# Recognition of a charged helical surface by an antibody Fv

A surface that mixes charged, polar and nonpolar groups poses a problem of compensation: a binder must replace the hydrogen bonds of the water it displaces while still fitting closely. Such a site, formed by helices and an adjoining loop, was the target here, on a DUF1878 family protein from Bacillaceae.

Target sequence: MSKLEEERLATLEYYIDLLVKQMDGTRFPWDYLIIRGKLSRRDVQSIYDTCEELSKEMEKQKAEGFVTFSPLLLQFRHALPPGLPWEETINALHSQGLYISLMDEFHKLIKKK

Starting Fv: VH: QVQLQESGPGLVKPSETLSLTCTVSGFSKSRYDWHWVRQAPGKGLEWLGVIKSWGRILYNTPFTSRLTISVDTSKNQFSLKLSSVTAADTAVYYCARMRPSSGLHWGQGTLVTVSS VL: EIVLTQSPDFQSVTPKEKVTITCRASQSEDTIFHWYQQKPDQSPKLLIKHVSTLQSGIPSRFSGSGSGTDFTLTINSLEAEDAATYYCQQYHFGRLTFGQGTKLEIK

Computed backbone of the complex, before any changes:
């Protein structure tokens, strides 16, 4: 990558930072986190794949009689990119209607604090 | 199903660089962390380092000055180079993969002997 | 740095007896815990993930338990094929730590 291309990308990132300061992050809080965290499409797909796997495991454990799922929350926290706040991520996914059953169970674990 | 195969020379002279490649075959939509672990004969497992799925590389502290881990995504390979080897570096070297819903899945391992 | 200490280092066991292997961690905050089985001349194999969840294909005589810093692997009725070395392992945001291993032999 040439020095000119690097400067152009840095300028675009600066513009995005300025635009993000003007956004209302409450309407699409997960999209907002993607932008703030500078997540790629592949990073996001990896998070969704993790949520799918954990949702399936949660349903299996419910069928086996489990009623609490703190080990799944820990696995979720380990799957997030560095610097992505995990409580905010749970709230954002839930607010945008993603993985609601899983996020509901994680919220129960958070509220116990 | 993702398969892992270690390859490289089985014999390395002291003071030289040990170089291994792990070839990844098969397909998965999931991104993995890619680990190197070794086991000296008759000894326990020793973690060497990892390439995180987001590209960050972490090394076990005793190896930070001698160990380099790298990836070639075009060839689905990741590699290990351990410099300035001694007889203490004789071990079976494993590559392994991991994701949050599972533990390590190991390659077959390859014995590397450090000898004159 | 996390240190995992297994007990015992070695045990010779009569078939059909119950075997208990312990693993003590120097700390466990925000860590994930697994057990591995390694038979002679083979790669380690994931046995139990996340403290107590049996990996697919593992016989039900194996069980795991524990919390905090103390973890236990139990084999309720030892079979000859269970002669192996067992390792506990902690994972913390990319970093792995293994216990020193417990070798089980059949009397």
């Amino acid at each position: 990558m040439s020095k000119l291309e690097e400067e152009r990308l840095a300028t675009l990132e600066y513009y995005i930072d300025l635009l993000v300061k003007q956004m209302d992050g409450t309407r699409f809080p997960w999209d907002y986190l993607i932008i703030r965290g500078k997540l790629s499409r592949r990073d996001v797909q990896s998070i969704y794949d993790t949520c799918e796997e954990l949702s399936k495991e949660m349903e299996k454990q419910k069928a086996e009689g489990f009623v609490t799922f703190s080990p799944l929350l820990l696995q979720f926290r380990h799957a997030l990119p560095p610097g992505l706040p995990w409580e905010e991520t749970i709230n954002a996914l839930h607010s945008q209607g993603l993985y609601i059953s899983l996020m509901d169970e994680f919220h129960k674990l958070i509220k116990k604090k | 199903q993702v398969q892992l195969q270690e390859s490289g020379p089985g014999l390395v002279k002291p003071s030289e660089t040990l170089s291994l490649t792990c070839t990844v075959s098969g397909f998965s939509k999931s991104r993995y962390d890619w680990h190197w672990v070794r086991q000296a004969p008759g000894k326990g497992l020793e973690w060497l380092g990892v390439i995180k799925s987001w590209g960050r590389i972490l090394y076990n502290t005793p190896f930070t000055s001698r160990l380099t881990i790298s990836v070639d995504t075009s060839k689905n390979q990741f590699s290990l180079k351990l410099s300035s080897v001694t007889a203490a570096d004789t071990a079976v070297y494993y590559c392994a993969r991991m994701r949050p819903s599972s533990g390590l899945h190991w390659g077959q391992g390859t014995l590397v002997t450090v000898s004159s | 740095e996390i240190v995992l200490t297994q007990s015992p280092d070695f045990q010779s066991v009569t078939p059909k007896e119950k075997v208990t292997i312990t693993c003590r961690a120097s700390q466990s905050e925000d860590t994930i815990f697994h057990w591995y089985q390694q038979k002679p001349d083979q790669s380690p194999k994931l046995l139990i993930k996340h403290v107590s969840t049996l990996q697919s294909g593992i016989p039900s005589r194996f069980s795991g338990s524990g919390s905090g810093t103390d973890f236990t692997l139990t084999i309720n009725s030892l079979e000859a094929e269970d002669a192996a070395t067992y390792y506990c392992q902690q994972y913390h945001f990319g970093r792995l730590t293994f216990g020193q291993g417990t070798k089980l032999e059949i009397k």

All complexes were modelled, and all binding outcomes were predicted from them rather than measured. Binder residues carry H: or L: for the heavy or light chain, and target residues have no prefix. Numbering is sequential along each chain. Each variant was compared with the parent sequence, the best design up to that point.

## 1. L:F93L

L:F93L, in CDR-L3, was predicted to weaken binding greatly. L:Phe93 had packed against target His78 and formed a backbone hydrogen bond with it, whereas the leucine variant could not be placed reliably. A flat aromatic ring probably matched the imidazole better than a branched aliphatic group.

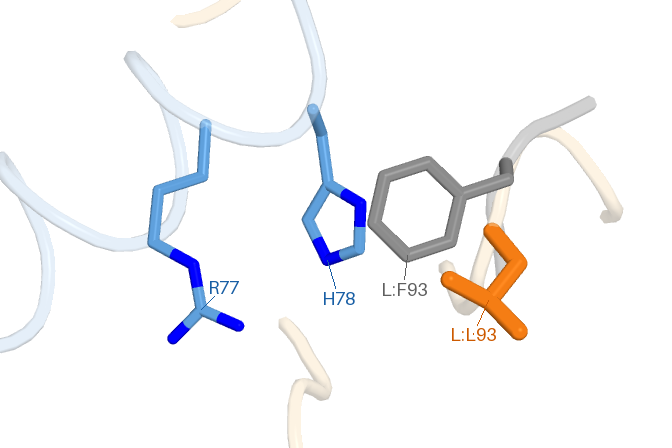
L:F93L beside target Arg77 and His78, with the old side chain gray, the new one orange and target residues blue. In every panel, a dashed line is a polar contact in that particular model; the text counts only contacts that most of the models share.

## 2. H:R31D

In the presence of H:R31D, in CDR-H1, modelled binding appeared sharply diminished. H:Arg31 had formed a salt bridge with Asp43, and no dependable complex emerged after the charge reversal. Repulsion between neighbouring carboxylates was a plausible cause.

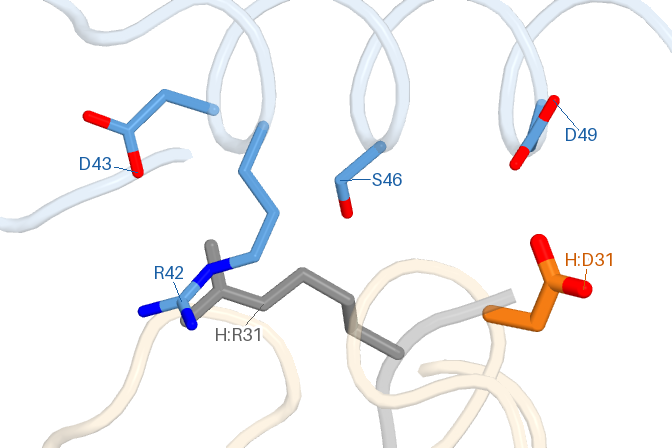
H:R31D with target Arg42, Asp43, Ser46 and Asp49.

## 3. L:I32Q

The complex bearing L:I32Q, in CDR-L1, was predicted to be far looser than that of the parent sequence. L:Ile32 had rested against Leu74, Gln75 and His78. With glutamine the binding geometry became uncertain, suggesting that a flexible, polar amide was a poor substitute for that shaped hydrocarbon surface.

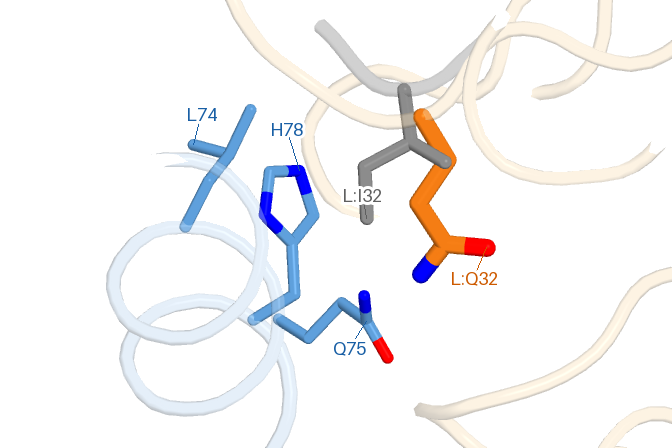
L:I32Q, superimposed on the parent pose, with target Leu74, Gln75 and His78.

## 4. H:R31M + L:I32R

For H:R31M + L:I32R, the predicted verdict was unfavorable. Methionine could not reproduce the salt bridge to Asp43, and arginine introduced charge where isoleucine had packed against Leu74, Gln75 and His78. The model gave no trustworthy arrangement, and the effects of the two changes could not be separated.

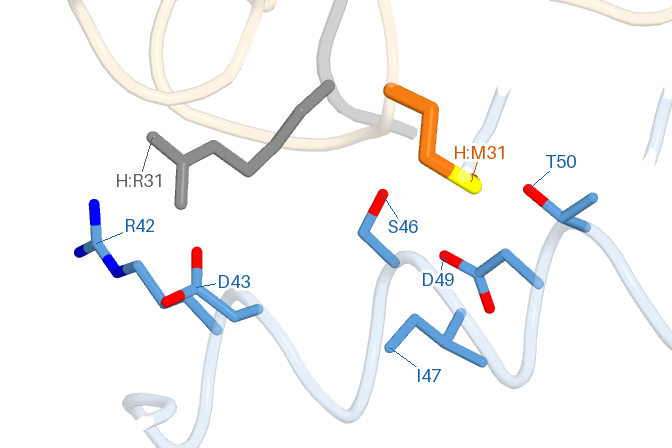
H:R31M, superimposed on the parent pose, with target residues including Asp43, Ser46 and Asp49.

## 5. L:Y91T

Much tighter binding was computed for L:Y91T, in CDR-L3. Tyrosine had packed against His78, which the smaller threonine only grazed. The new contacts arose in the heavy chain: H:Ser53 hydrogen-bonded to Ser46, H:Trp54 hydrogen-bonded to the Ala79 backbone, and H:Arg56 packed against Pro82.

Removing the bulky ring may have let the whole Fv settle more favorably, so a residue in contact was not necessarily an asset. This variant became the parent sequence.

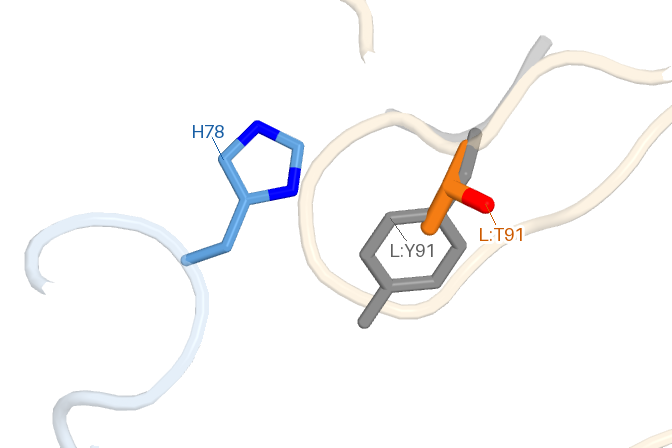
L:Y91T beside target His78.

## 6. L:I32V

For L:I32V, the predicted result was a large loss of binding relative to the new parent sequence. Valine kept isoleucine's branching and nonpolar character but was a carbon shorter, and the variant had no well-defined placement. Together with the glutamine result, this suggested that packing against Leu74, Gln75 and His78 depended on reach and shape as well as hydrophobicity.

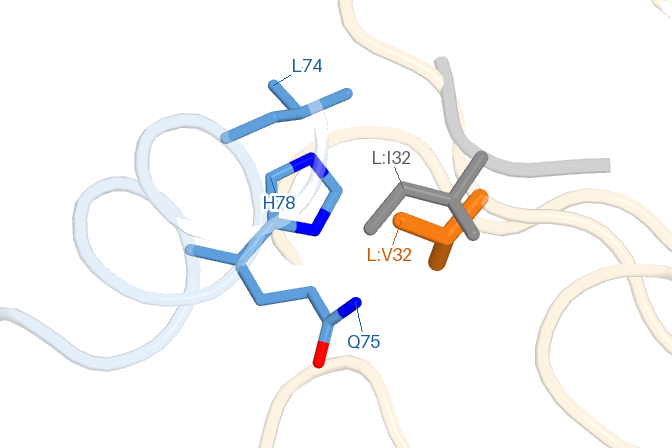
L:I32V with target Leu74, Gln75 and His78.

## 7. L:I32Q + L:F93Y

L:I32Q + L:F93Y was predicted to weaken binding severely. In the parent sequence, both residues lay against His78, and L:Phe93 also reached Arg77. The variant's contacts could not be assigned with confidence. Because L:I32Q alone had already been very costly, the pair revealed little about tolerance for tyrosine's hydroxyl group.

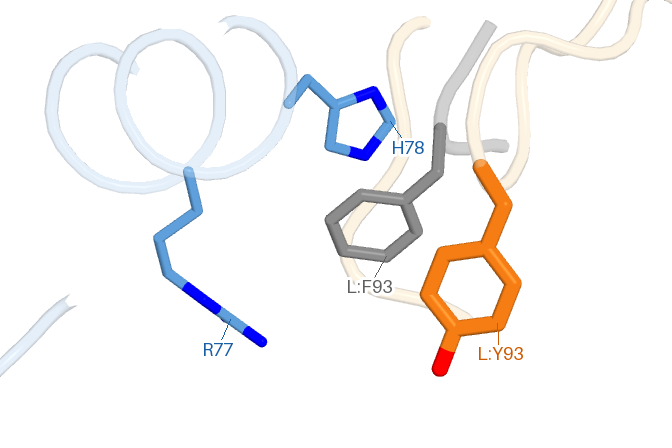
L:F93Y, superimposed on the parent pose, with target Arg77 and His78.

## 8. L:D30G

With L:D30G in CDR-L1, computed binding appeared greatly diminished. L:Asp30 had combined a salt bridge to Arg77, packing against Leu74 and a backbone hydrogen bond with His78. The glycine variant yielded no convincing complex. Glycine removed the side chain and may also have loosened the loop that positioned the backbone.

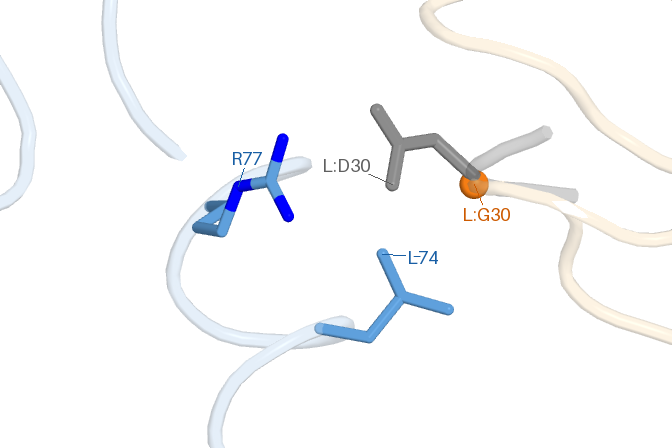
L:D30G with target Leu74 and Arg77.

## 9. H:W54N + L:T31I

The complex bearing H:W54N + L:T31I was predicted to be tighter than that of the parent sequence. In CDR-H2, H:Trp54 had covered Asp43, Leu80, Pro81 and Pro82 and hydrogen-bonded to the Ala79 backbone. Asparagine instead packed against Asp43 and hydrogen-bonded to it. H:Arg56 gained a salt bridge to the same carboxylate, while H:Pro100 lost its packing against Ala79.

In CDR-L1, L:Thr31 and its isoleucine replacement both merely brushed Leu74. The contacts thus pointed toward better polar pairing around Asp43, but neither change was tested alone. Both were carried forward.

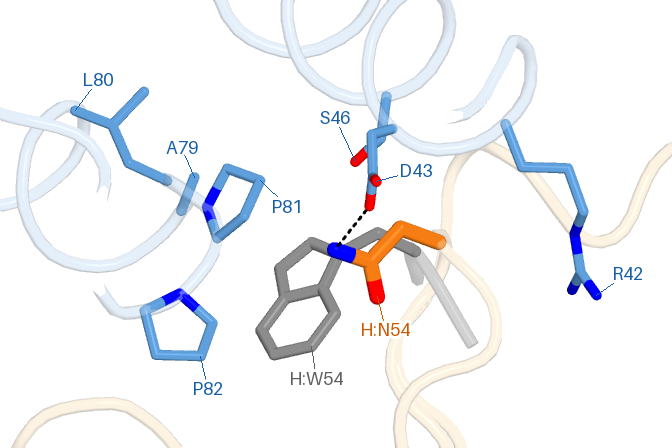
H:W54N with target residues including Asp43, Ala79, Leu80, Pro81 and Pro82.

## 10. L:D30L

The modelled verdict on L:D30L was unfavorable. Leucine preserved the Leu74 contact and the backbone hydrogen bond with His78, but it could only pack against Arg77, where aspartate had formed a salt bridge. The losses with both leucine and glycine implied that the negative charge itself mattered.

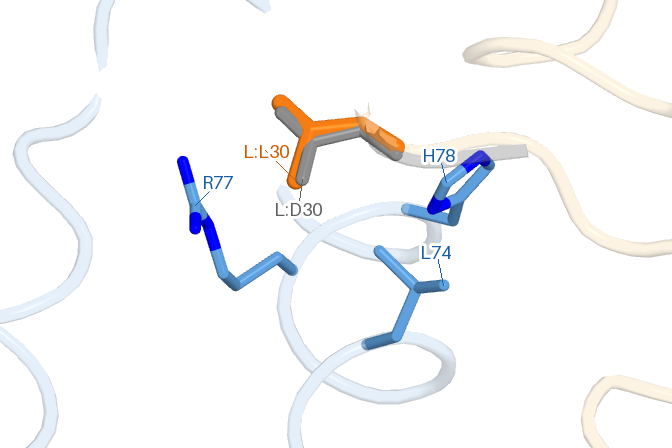
L:D30L with target Leu74, Arg77 and His78.

## 11. H:N54R

Weaker binding was computed for H:N54R. Arginine lay against Asp43 and Pro81 without keeping asparagine's hydrogen bond or forming a salt bridge. H:Arg56 also lost its bridge to Asp43, and L:Phe93 its packing against Arg77. A long cation so near H:Arg56 may have disturbed the fit despite the nearby acid.

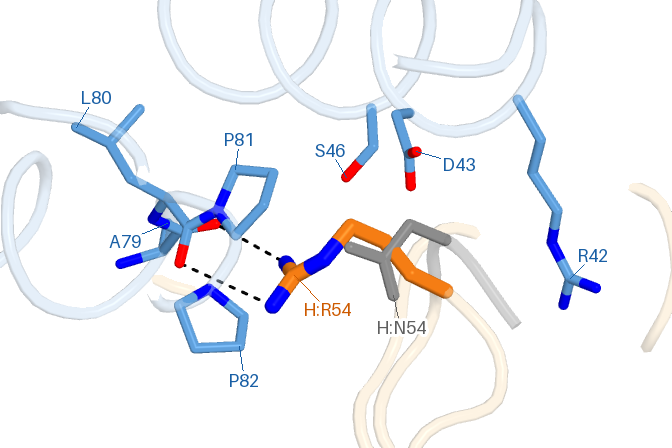
H:N54R with target residues including Arg42, Asp43 and Pro81.

## 12. H:S101H

For H:S101H, in CDR-H3, the prediction was a loss of binding relative to the parent sequence. Serine had nestled against Glu53, making both backbone and side-chain hydrogen bonds, whereas histidine lay against Gln75. Packing was also lost between H:Arg31 and Asp49, H:Arg99 and Glu53, and H:Pro100 and Thr50, although H:Ser53 gained a backbone hydrogen bond with Arg42. A small hydroxyl side chain apparently allowed a closer approach to the acidic helix.

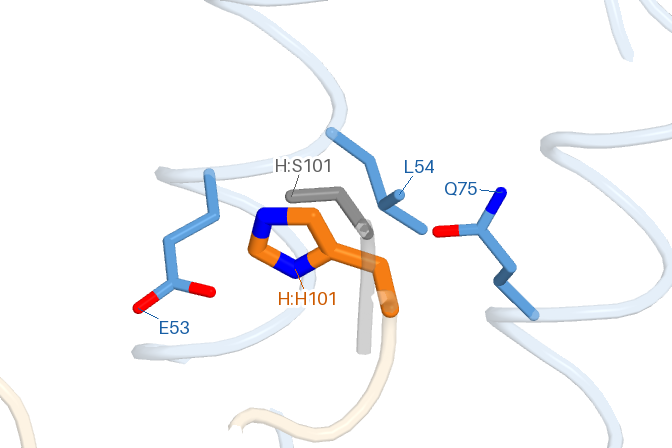
H:S101H with target Glu53, Leu54 and Gln75.

## 13. H:R31S + H:R56Y

H:R31S + H:R56Y left predicted binding about as it was. In this parent sequence H:Arg31 simply packed against Asp49, and serine did likewise. Tyrosine retained the contact of H:Arg56 with Pro82 but gave up the salt bridge to Asp43, while H:Ser53 gained a backbone hydrogen bond with Arg42. Neither arginine seemed essential in this setting, though opposing effects could have cancelled. The parent sequence was retained.

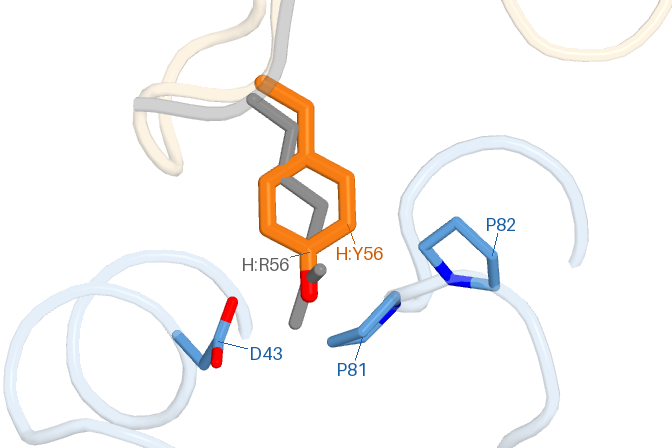
H:R56Y with target Asp43, Pro81 and Pro82.

## 14. L:H92E

In the presence of L:H92E, in CDR-L3, modelled binding appeared diminished. Both histidine and glutamate made only marginal contact with target His78, so the contacts did not explain the loss.

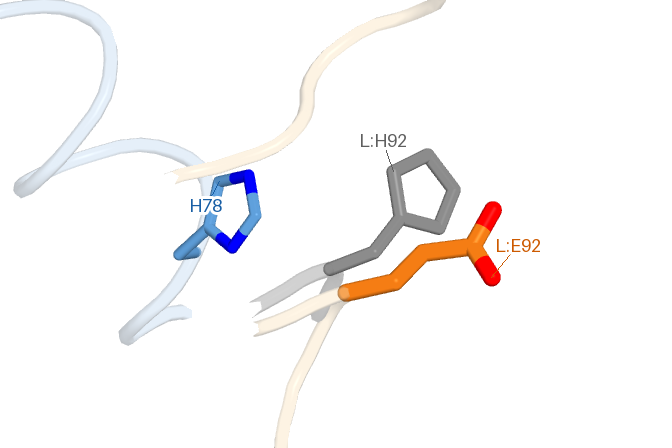
L:H92E beside target His78.

## 15. H:K52R

The complex bearing H:K52R, in CDR-H2, was expected to be tighter than that of the parent sequence. Lysine had scarcely reached His78, whereas arginine hydrogen-bonded to its backbone. With charge conserved, the reach and hydrogen-bonding geometry of the guanidinium group offered a likely explanation.

Elsewhere, H:Ser53 gained a backbone hydrogen bond with Arg42, and H:Lys29 packed against that residue despite their like charges. H:Asn54 lost its hydrogen bond to Asp43. The change was kept.

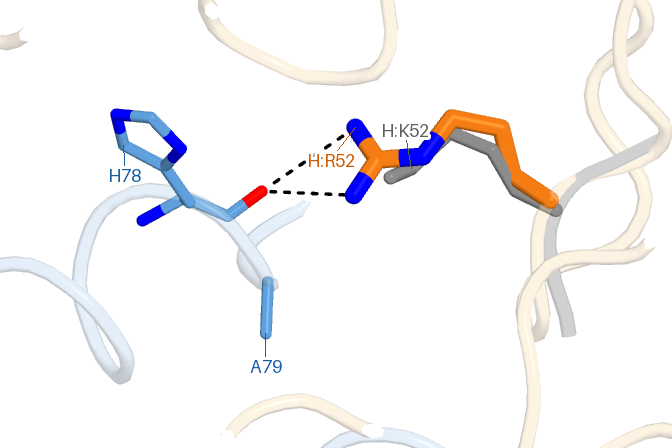
H:K52R with target His78 and Ala79.

## The resulting design and the preferences of the site

The best design combined L:Y91T + H:W54N + L:T31I + H:K52R. Its interface was modelled with confidence, and its predicted binding was far better than that of the starting Fv.

Final Fv: VH: QVQLQESGPGLVKPSETLSLTCTVSGFSKSRYDWHWVRQAPGKGLEWLGVIRSNGRILYNTPFTSRLTISVDTSKNQFSLKLSSVTAADTAVYYCARMRPSSGLHWGQGTLVTVSS VL: EIVLTQSPDFQSVTPKEKVTITCRASQSEDIIFHWYQQKPDQSPKLLIKHVSTLQSGIPSRFSGSGSGTDFTLTINSLEAEDAATYYCQQTHFGRLTFGQGTKLEIK

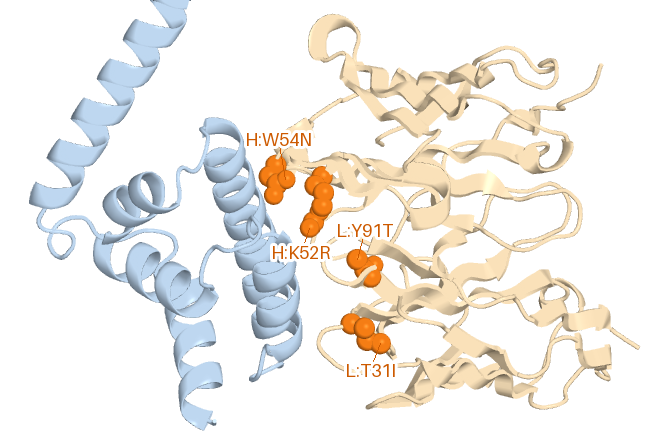
The whole final complex, with the target pale blue, the binder pale orange and side chains that differ from the start as orange spheres.

On the light chain, the predictions favored a close fit around target His78: aromatic L:Phe93, the full hydrophobic length of L:Ile32, and the carboxylate of L:Asp30 paired with Arg77. Small L:Thr91 was much preferred to tyrosine. L:His50 hydrogen-bonded to Gln75 but was never varied.

On the heavy chain, they favored well-placed polar groups. Small H:Ser101 joined the unvaried H:Arg99 at Glu53, H:Arg52 reached the His78 backbone, and compact H:Asn54 sat against Asp43. H:Arg31 ended in salt bridges with Asp49 and Glu52, although it and H:Arg56 had earlier been replaced together at no evident cost.

The predictions argued against shortening L:Ile32 or making it polar, removing the ring of L:Phe93 or the charge of L:Asp30, placing acids at H:31 or L:92, and introducing arginine at H:54 or histidine at H:101. Overall, they favored side chains that let the whole interface fit, even when those residues made less contact themselves.